User: A tyrosine sits on a helix of urease subunit gamma, from Pseudomonadota, with greasy residues to one side and acidic ones to the other. I have a nanobody design for that site.

Target: MDLRPFPFPLRQRGELLVDPRVEPRARLARGVKLNHPEAIALITDYVVEGARDGRSVADLMQAGAHVITKDQCMDGIPEMIHDVQVEATFPDGTKLVTVHHPIR

Starting nanobody: QVQLVESGGGLVQPGGSLRLSCAASRSISDAYYMGWYRQAPGKERESVASHYWPLNPVYADSVKGRFTISRDNAKNTVYLQMNSLKPEDTAVYYCTTRLRGERPASWGQGTQVTVSS

A model of the two together, with the target as the first chain:
Amino acid sequence: MDLRPFPFPLRQRGELLVDPRVEPRARLARGVKLNHPEAIALITDYVVEGARDGRSVADLMQAGAHVITKDQCMDGIPEMIHDVQVEATFPDGTKLVTVHHPIR
Amino acid sequence: QVQLVESGGGLVQPGGSLRLSCAASRSISDAYYMGWYRQAPGKERESVASHYWPLNPVYADSVKGRFTISRDNAKNTVYLQMNSLKPEDTAVYYCTTRLRGERPASWGQGTQVTVSS
């Protein structure tokens, strides 16, 4: 999962599978509360895209904890997610970014 | 590539306000990233405001509560509202945006903001 989250289950057509075309951003924009994989995906995507934009590891670690609030998530989700670790490609190489306590 | 033109900079007294505009040469409705950076003489460029829609916008601590990023998709324009300006805010301000999948982000040429009595 280097550049993008890949939620389990994989590419889905049945009731047990998540449709890969469902975009967590569209759900967030409609005001639907995020579930666990959706929250992880959005924070991960934030870090990945910020790295491509040349933002520093320190900036992304700090900012990544403020892009989603607990009111935007289903009950219990903030407490389930302690860290989000993302291996992201920066203009000068691949680096690990850890967002601690990402949902506040 | 999208072309970005900043405007609205100028000389303002401490405590004053300015609104910076960033006009895009084509639709930015697909842009998921909008940002403002600034660079003071002899310093590195720093992020002032960033917004990866539809996430919450994030501001540098030095400007939080005073600056607000926004956009008007109908006008293809990104804004930075700057209130309670301080001499430390003196810099060239750059607008940036990136459409999904494009690298690198597009940048404007910058607009000078000078806060001085």
């Amino acid at each position: 999962m280097d550049l993008r989250p890949f939620p389990f289950p994989l590419r889905q057509r049945g009731e047990l599978l998540v449709d890969p075309r469902v975009e967590p951003r569209a759900r967030l924009a409609r005001g639907v509360k995020l579930n666990h994989p959706e929250a992880i995906a959005l924070i991960t995507d934030y870090v990945v895209e910020g790295a491509r934009d040349g933002r520093s590891v320190a900036d992304l670690m700090q900012a990544g904890a403020h892009v989603i609030t607990k009111d935007q998530c289903m009950d219990g989700i903030p407490e389930m997610i302690h860290d989000v670790q993302v291996e992201a490609t920066f203009p000068d190489g691949t680096k690990l970014v850890t967002v601690h306590h990402p949902i506040r | 590539q999208v072309q970005l033109v900043e405007s609205g900079g100028g000389l303002v007294q401490p405590g004053g306000s300015l609104r910076l505009s960033c006009a895009a040469s084509r639709s930015i409705s697909d842009a998921y990233y909008m940002g403002w950076y600034r660079q003071a003489p002899g310093k590195e460029r720093e992020s002032v405001a960033s917004h990866y829609w539809p996430l919450n916008p994030v501001y540098a601590d030095s400007v939080k509560g005073r600056f607000t990023i926004s956009r008007d998709n109908a006008k293809n324009t990104v804004y930075l509202q700057m209130n309670s300006l301080k001499p430390e805010d003196t810099a060239v301000y750059y607008c940036t945006t990136r459409l999904r999948g494009e690298r690198p982000a597009s940048w404007g040429q910058g607009t000078q903001v000078t806060v001085s009595s």

How does it sit?

Advisor: Numbering sequentially along each chain, that tyrosine is the target's Tyr46. The binder's CDR2 lies across it, while CDR3 faces the target's Glu49, Arg52 and Asp53. Every structure and outcome here comes from prediction, with no binding measured. Each mutant is compared with the current lead, initially your starting design.

User: What does Trp53Asn do in the binder's CDR2?

Advisor: It ranks worse. The tryptophan rests against the target's Ala29, and the mutant has no reliable pose. A small polar amide probably cannot replace the ring's broad nonpolar surface.

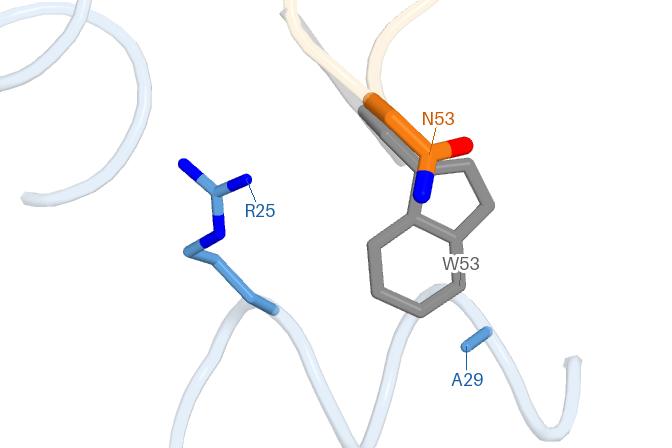
Trp53Asn near target Arg25 and Ala29, with the old side chain gray, the new one orange and target residues blue. Each close-up shows one of several predicted models, with close polar atoms joined by dashes; only those that persist from model to model count as bonds in the text.

User: And Arg98Tyr, in CDR3?

Advisor: Predicted affinity is much lower. The binder's Arg98 forms salt bridges with the target's Glu49 and Asp53. Neutral tyrosine cannot supply these, which may be why the docking becomes uncertain.

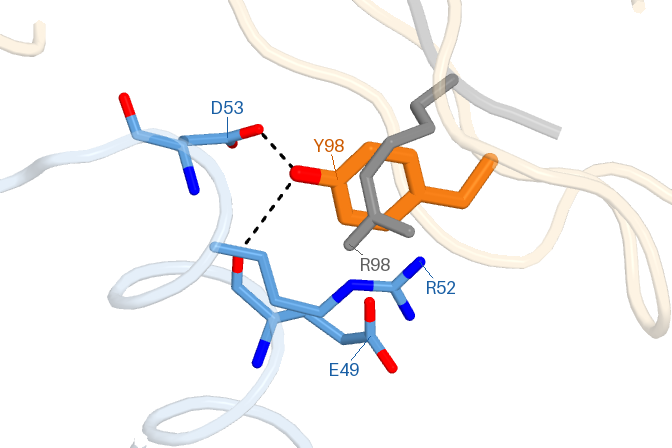
Arg98Tyr with target Glu49, Arg52 and Asp53.

User: What about Gly101Glu in the same loop?

Advisor: The ranking is essentially unchanged. Neither residue keeps a steady contact with the target, so the added charge apparently has little to act on.

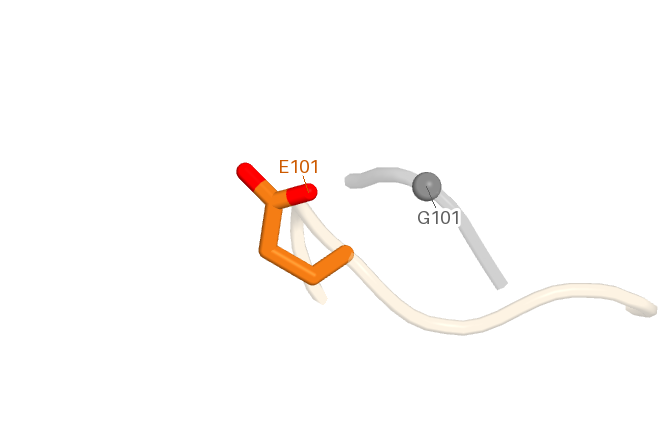
Gly101Glu, with the old binder laid onto the new pose and no target residue close enough to draw.

User: How does Pro54Trp fare in CDR2?

Advisor: It is a far poorer predicted binder. The binder's proline nestles against the target's helical Arg25, Leu28 and Ala29, and tryptophan yields no dependable pose. Proline is compact and restricts the backbone, so both fit and loop shape may suffer.

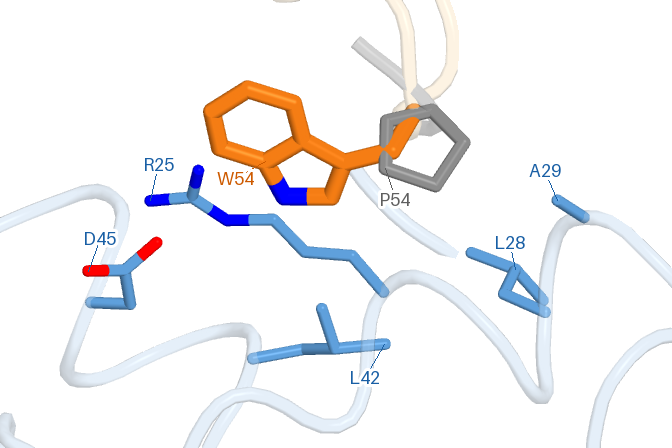
Pro54Trp with target Arg25, Leu28, Ala29, Leu42 and Asp45.

User: Next door, what about Leu55Ile?

Advisor: The calculation strongly disfavors it. The binder's Leu55 sits among the target's Leu42, Tyr46, Val67 and Ile68, whereas the mutant cannot be placed with confidence. Isoleucine is equally greasy but branches nearer the backbone, suggesting that shape matters in this hydrophobic patch.

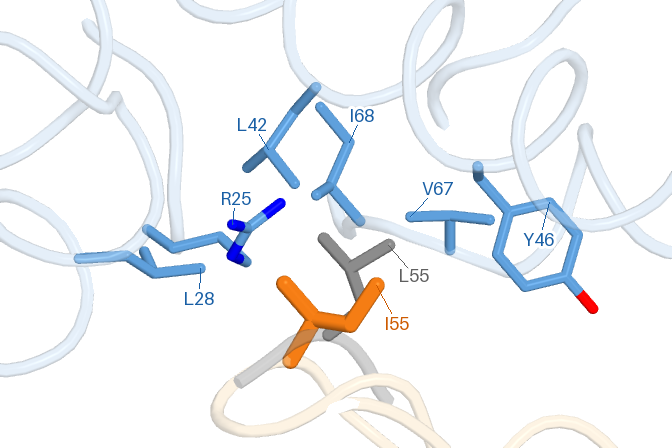
Leu55Ile with target Arg25, Leu28, Leu42, Tyr46, Val67 and Ile68.

User: And Pro54Tyr?

Advisor: It ranks far worse. Proline's fit against the target's Arg25, Leu28 and Ala29 again gives way to an uncertain pose. Both aromatics may be too bulky, though neither separates crowding from lost backbone rigidity.

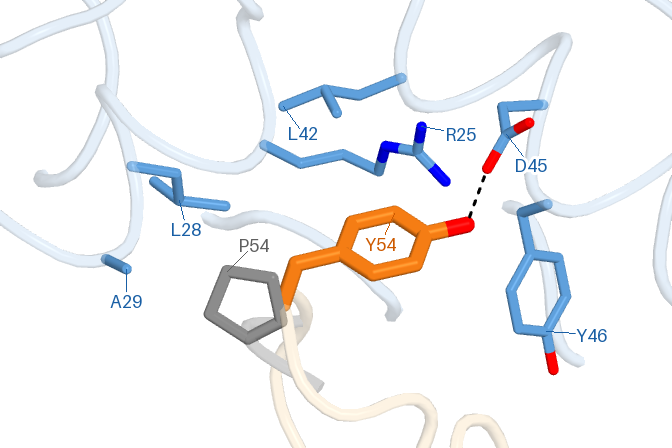
Pro54Tyr with target Arg25, Leu28, Ala29, Leu42, Asp45 and Tyr46.

User: What happens with Leu55Ala?

Advisor: Predicted affinity is far lower, and no trustworthy pose emerges. A methyl group presumably cannot span the target's Leu42, Tyr46, Val67 and Ile68. Together with isoleucine, this suggests the patch needs both leucine's reach and its shape.

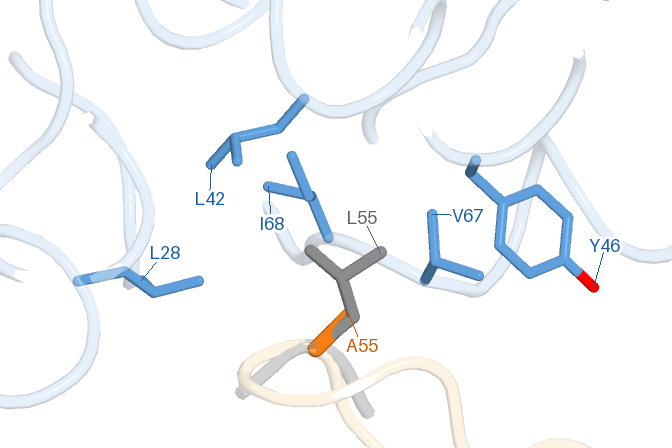
Leu55Ala laid onto the earlier design's pose, with target Leu28, Leu42, Tyr46, Val67 and Ile68.

User: Over in CDR1, what does Tyr32Trp do?

Advisor: It ranks about level with the current lead. The binder's tyrosine lies against the target's Arg25 and Glu49, while tryptophan keeps only Arg25. The Glu49 contact seems dispensable.

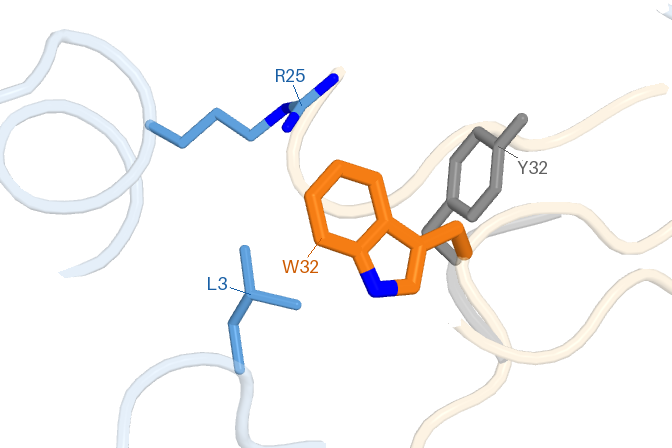
Tyr32Trp, with the old binder laid onto the new pose and target Leu3 and Arg25 drawn.

User: How about Asn56Val in CDR2?

Advisor: This mutant is strongly disfavored by the calculation. The binder's Asn56 pairs backbone to backbone with the target's loop residue Val67, packs against it, and makes further hydrogen bonds to that backbone and to Gln72. Valine has no polar side chain to offer, a plausible reason the pose becomes unreliable.

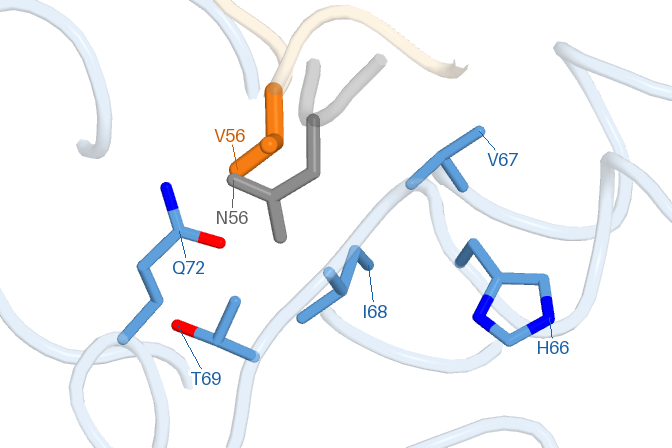
Asn56Val with target His66, Val67, Ile68, Thr69 and Gln72.

User: And Arg98Glu?

Advisor: It is a much poorer predicted binder, with no convincing pose. A negative charge replaces the partner of the target's Glu49 and Asp53, inviting repulsion. Since neutral tyrosine also ranks far worse, the positive charge itself likely matters.

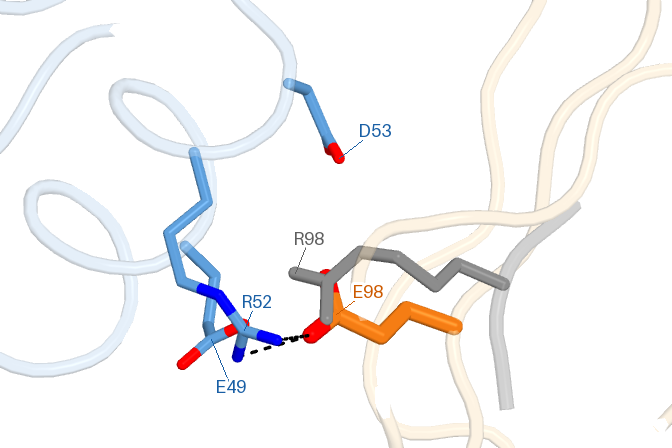
Arg98Glu with target Glu49, Arg52 and Asp53.

User: What does Tyr32Leu give?

Advisor: Predicted affinity holds about steady. Leucine only grazes the target's Arg25 and gives up tyrosine's contact with Glu49, so an aromatic ring appears unnecessary here.

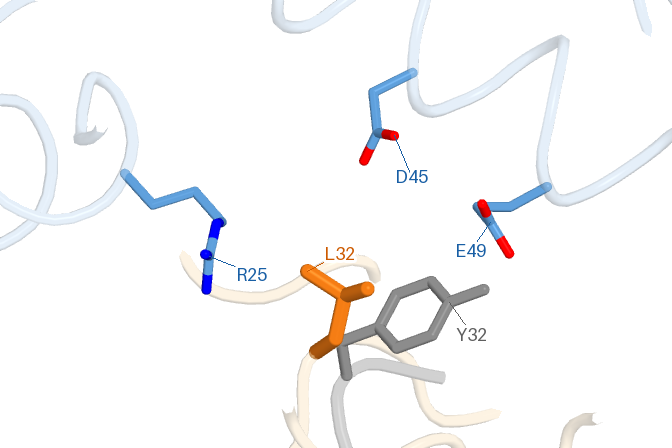
Tyr32Leu with target Arg25, Asp45 and Glu49.

User: And Arg103Gly, in CDR3?

Advisor: The calculation is largely indifferent. The binder's Arg103 leans on the target's Arg52, bringing two positive charges together, while glycine just brushes the target's Asp2. Lost packing and relieved repulsion may cancel.

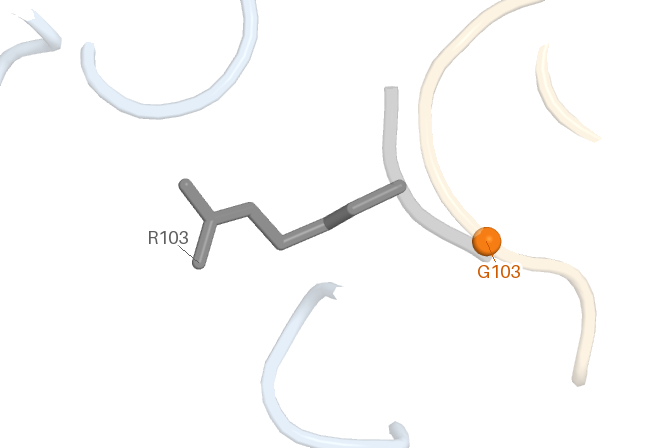
Arg103Gly, with the old binder laid onto the new pose and no target residue close enough to draw.

User: What about Ser50Leu, at the start of CDR2?

Advisor: Predicted affinity is higher. Serine hardly reaches the target's Tyr46 and Arg55, whereas leucine packs against that arginine. An arginine has a hydrocarbon stem, which the longer, nonpolar side chain plausibly exploits. This mutant becomes the current lead.

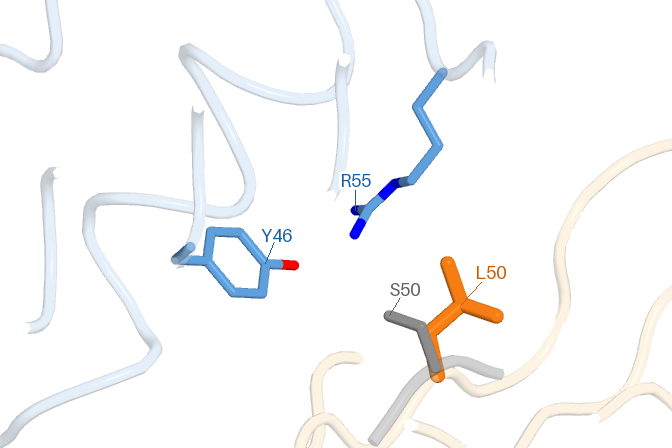
Ser50Leu with target Tyr46 and Arg55.

User: With Leu50 in place, how does Asn56Asp do?

Advisor: It ranks far worse. Asparagine's hydrogen bonds with the target's Val67 and Gln72 give way to an unsettled pose. Aspartate has nearly the same shape, but it is charged and, like valine, lacks a side-chain hydrogen bond donor. That points to the amide as the useful feature.

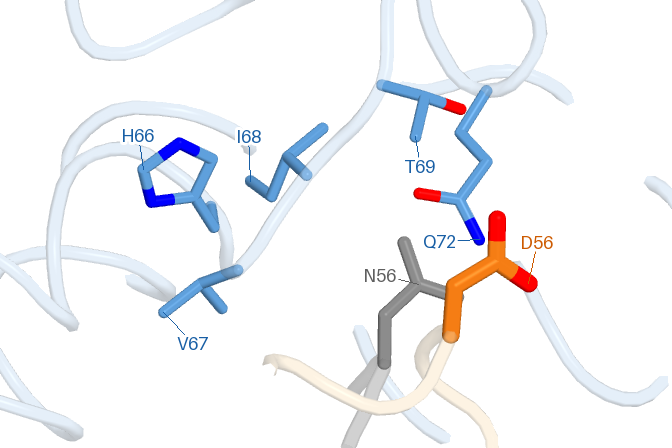
Asn56Asp with target His66, Val67, Ile68, Thr69 and Gln72.

User: And Tyr33Met, in CDR1?

Advisor: It is a better predicted binder. Tyrosine presses against the target's Asp53, which methionine scarcely reaches. Meanwhile, the binder's Tyr52 gains packing with the target's Glu49 and Gly50 and a hydrogen bond to its Arg55. Removing one ring may let the other settle in. The current lead now carries Leu50 and Met33.

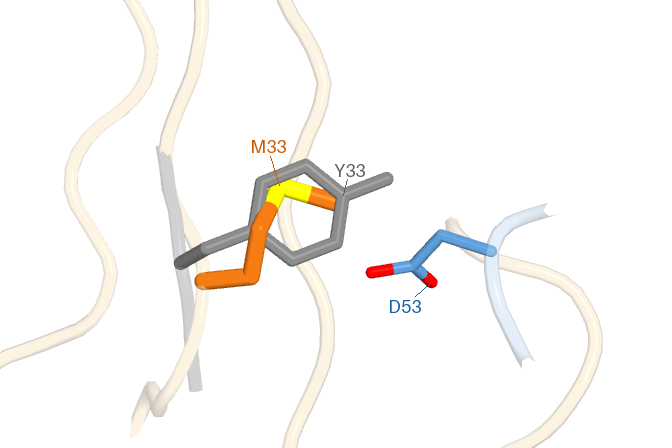
Tyr33Met with target Asp53.

User: What does Asn56Val do on this background?

Advisor: Predicted affinity is lower. This time there is a pose to read: valine keeps the backbone pairing and packing with the target's Val67, but loses the other hydrogen bonds to Val67 and Gln72, again implicating the amide. Elsewhere, the binder's Leu55 loses the target's Ile68, and its Arg100 loses packing with Arg25 and a salt bridge with Glu49. The binder's Tyr32 gains contact with Arg25, evidently too little to compensate.

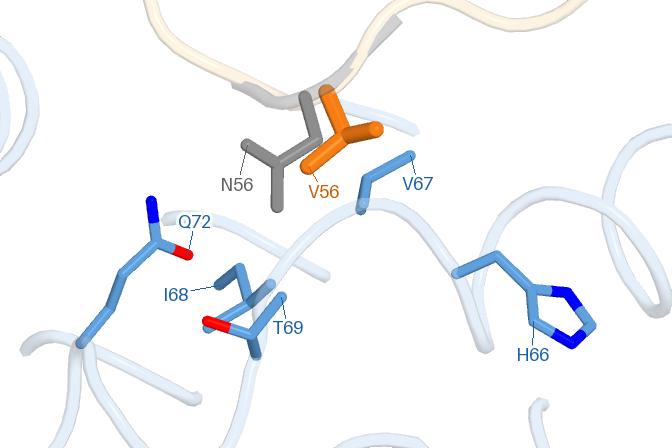
Asn56Val with target His66, Val67, Ile68, Thr69 and Gln72.

User: How does Tyr32Ala fare?

Advisor: The calculation favors it. In the current lead, the binder's Tyr32 hydrogen bonds to the target's Asp45 and lies against Glu49, while alanine makes no lasting contact. The binder's Arg103 gains a salt bridge with the target's Asp53 and a hydrogen bond to the Glu49 backbone. Against that, three binder residues lose links: Tyr52 its hydrogen bond to the target's Arg55, Arg98 its bond to the Glu49 backbone, and Arg100 its salt bridge with Asp45.

These mixed changes do not clearly explain the gain. A small side chain may give CDR3 room to shift, which would fit the neutral results for bulkier tryptophan and leucine, though those use an earlier background. Ala32 is carried forward.

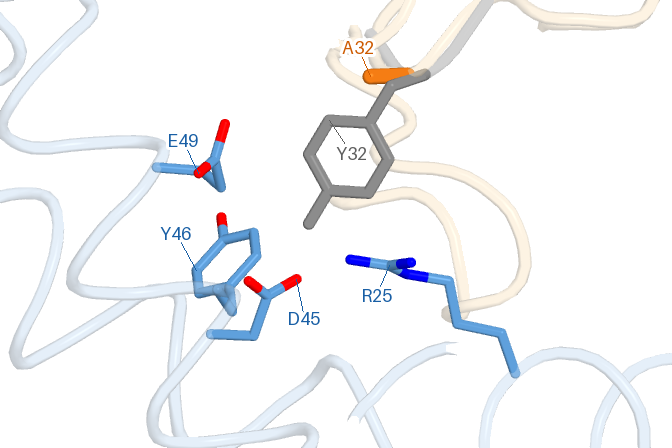
Tyr32Ala with target Arg25, Asp45, Tyr46 and Glu49.

User: Which design is best overall?

Advisor: The one combining Ser50Leu, Tyr33Met and Tyr32Ala. It ranks far better than the start, and its predicted interface is confident.

Final nanobody: QVQLVESGGGLVQPGGSLRLSCAASRSISDAAMMGWYRQAPGKERESVALHYWPLNPVYADSVKGRFTISRDNAKNTVYLQMNSLKPEDTAVYYCTTRLRGERPASWGQGTQVTVSS

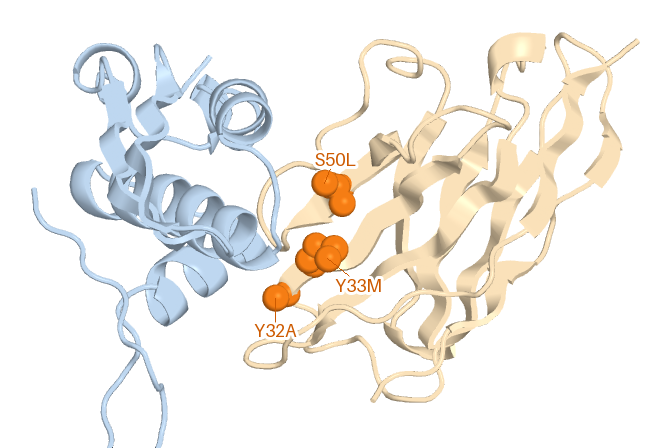
The whole final complex, with the target pale blue, the binder pale orange and side chains that differ from the start as orange spheres.

User: So what does this target want from a binder?

Advisor: The predictions favor a closely fitted CDR2: the binder's Trp53 over the target's Ala29, compact Pro54 against Arg25, Leu28 and Ala29, and Leu55 in the hydrophobic patch beside Tyr46. They also favor the binder's Asn56 amide facing the target's Val67 and Gln72, and positively charged Arg98 at the target's Glu49 and Asp53.

Around that core, they prefer leucine at binder position 50 to meet the target's Arg55, methionine at 33 and alanine at 32. The binder's Tyr52 makes broad contact but is never substituted, and positions 101 and 103 tolerate the changes tried on the starting design.

They disfavor asparagine at binder position 53, large aromatics at 54, isoleucine or alanine at 55, and losing either the amide at 56 or the positive charge at 98, even to a side chain that looks like a close match.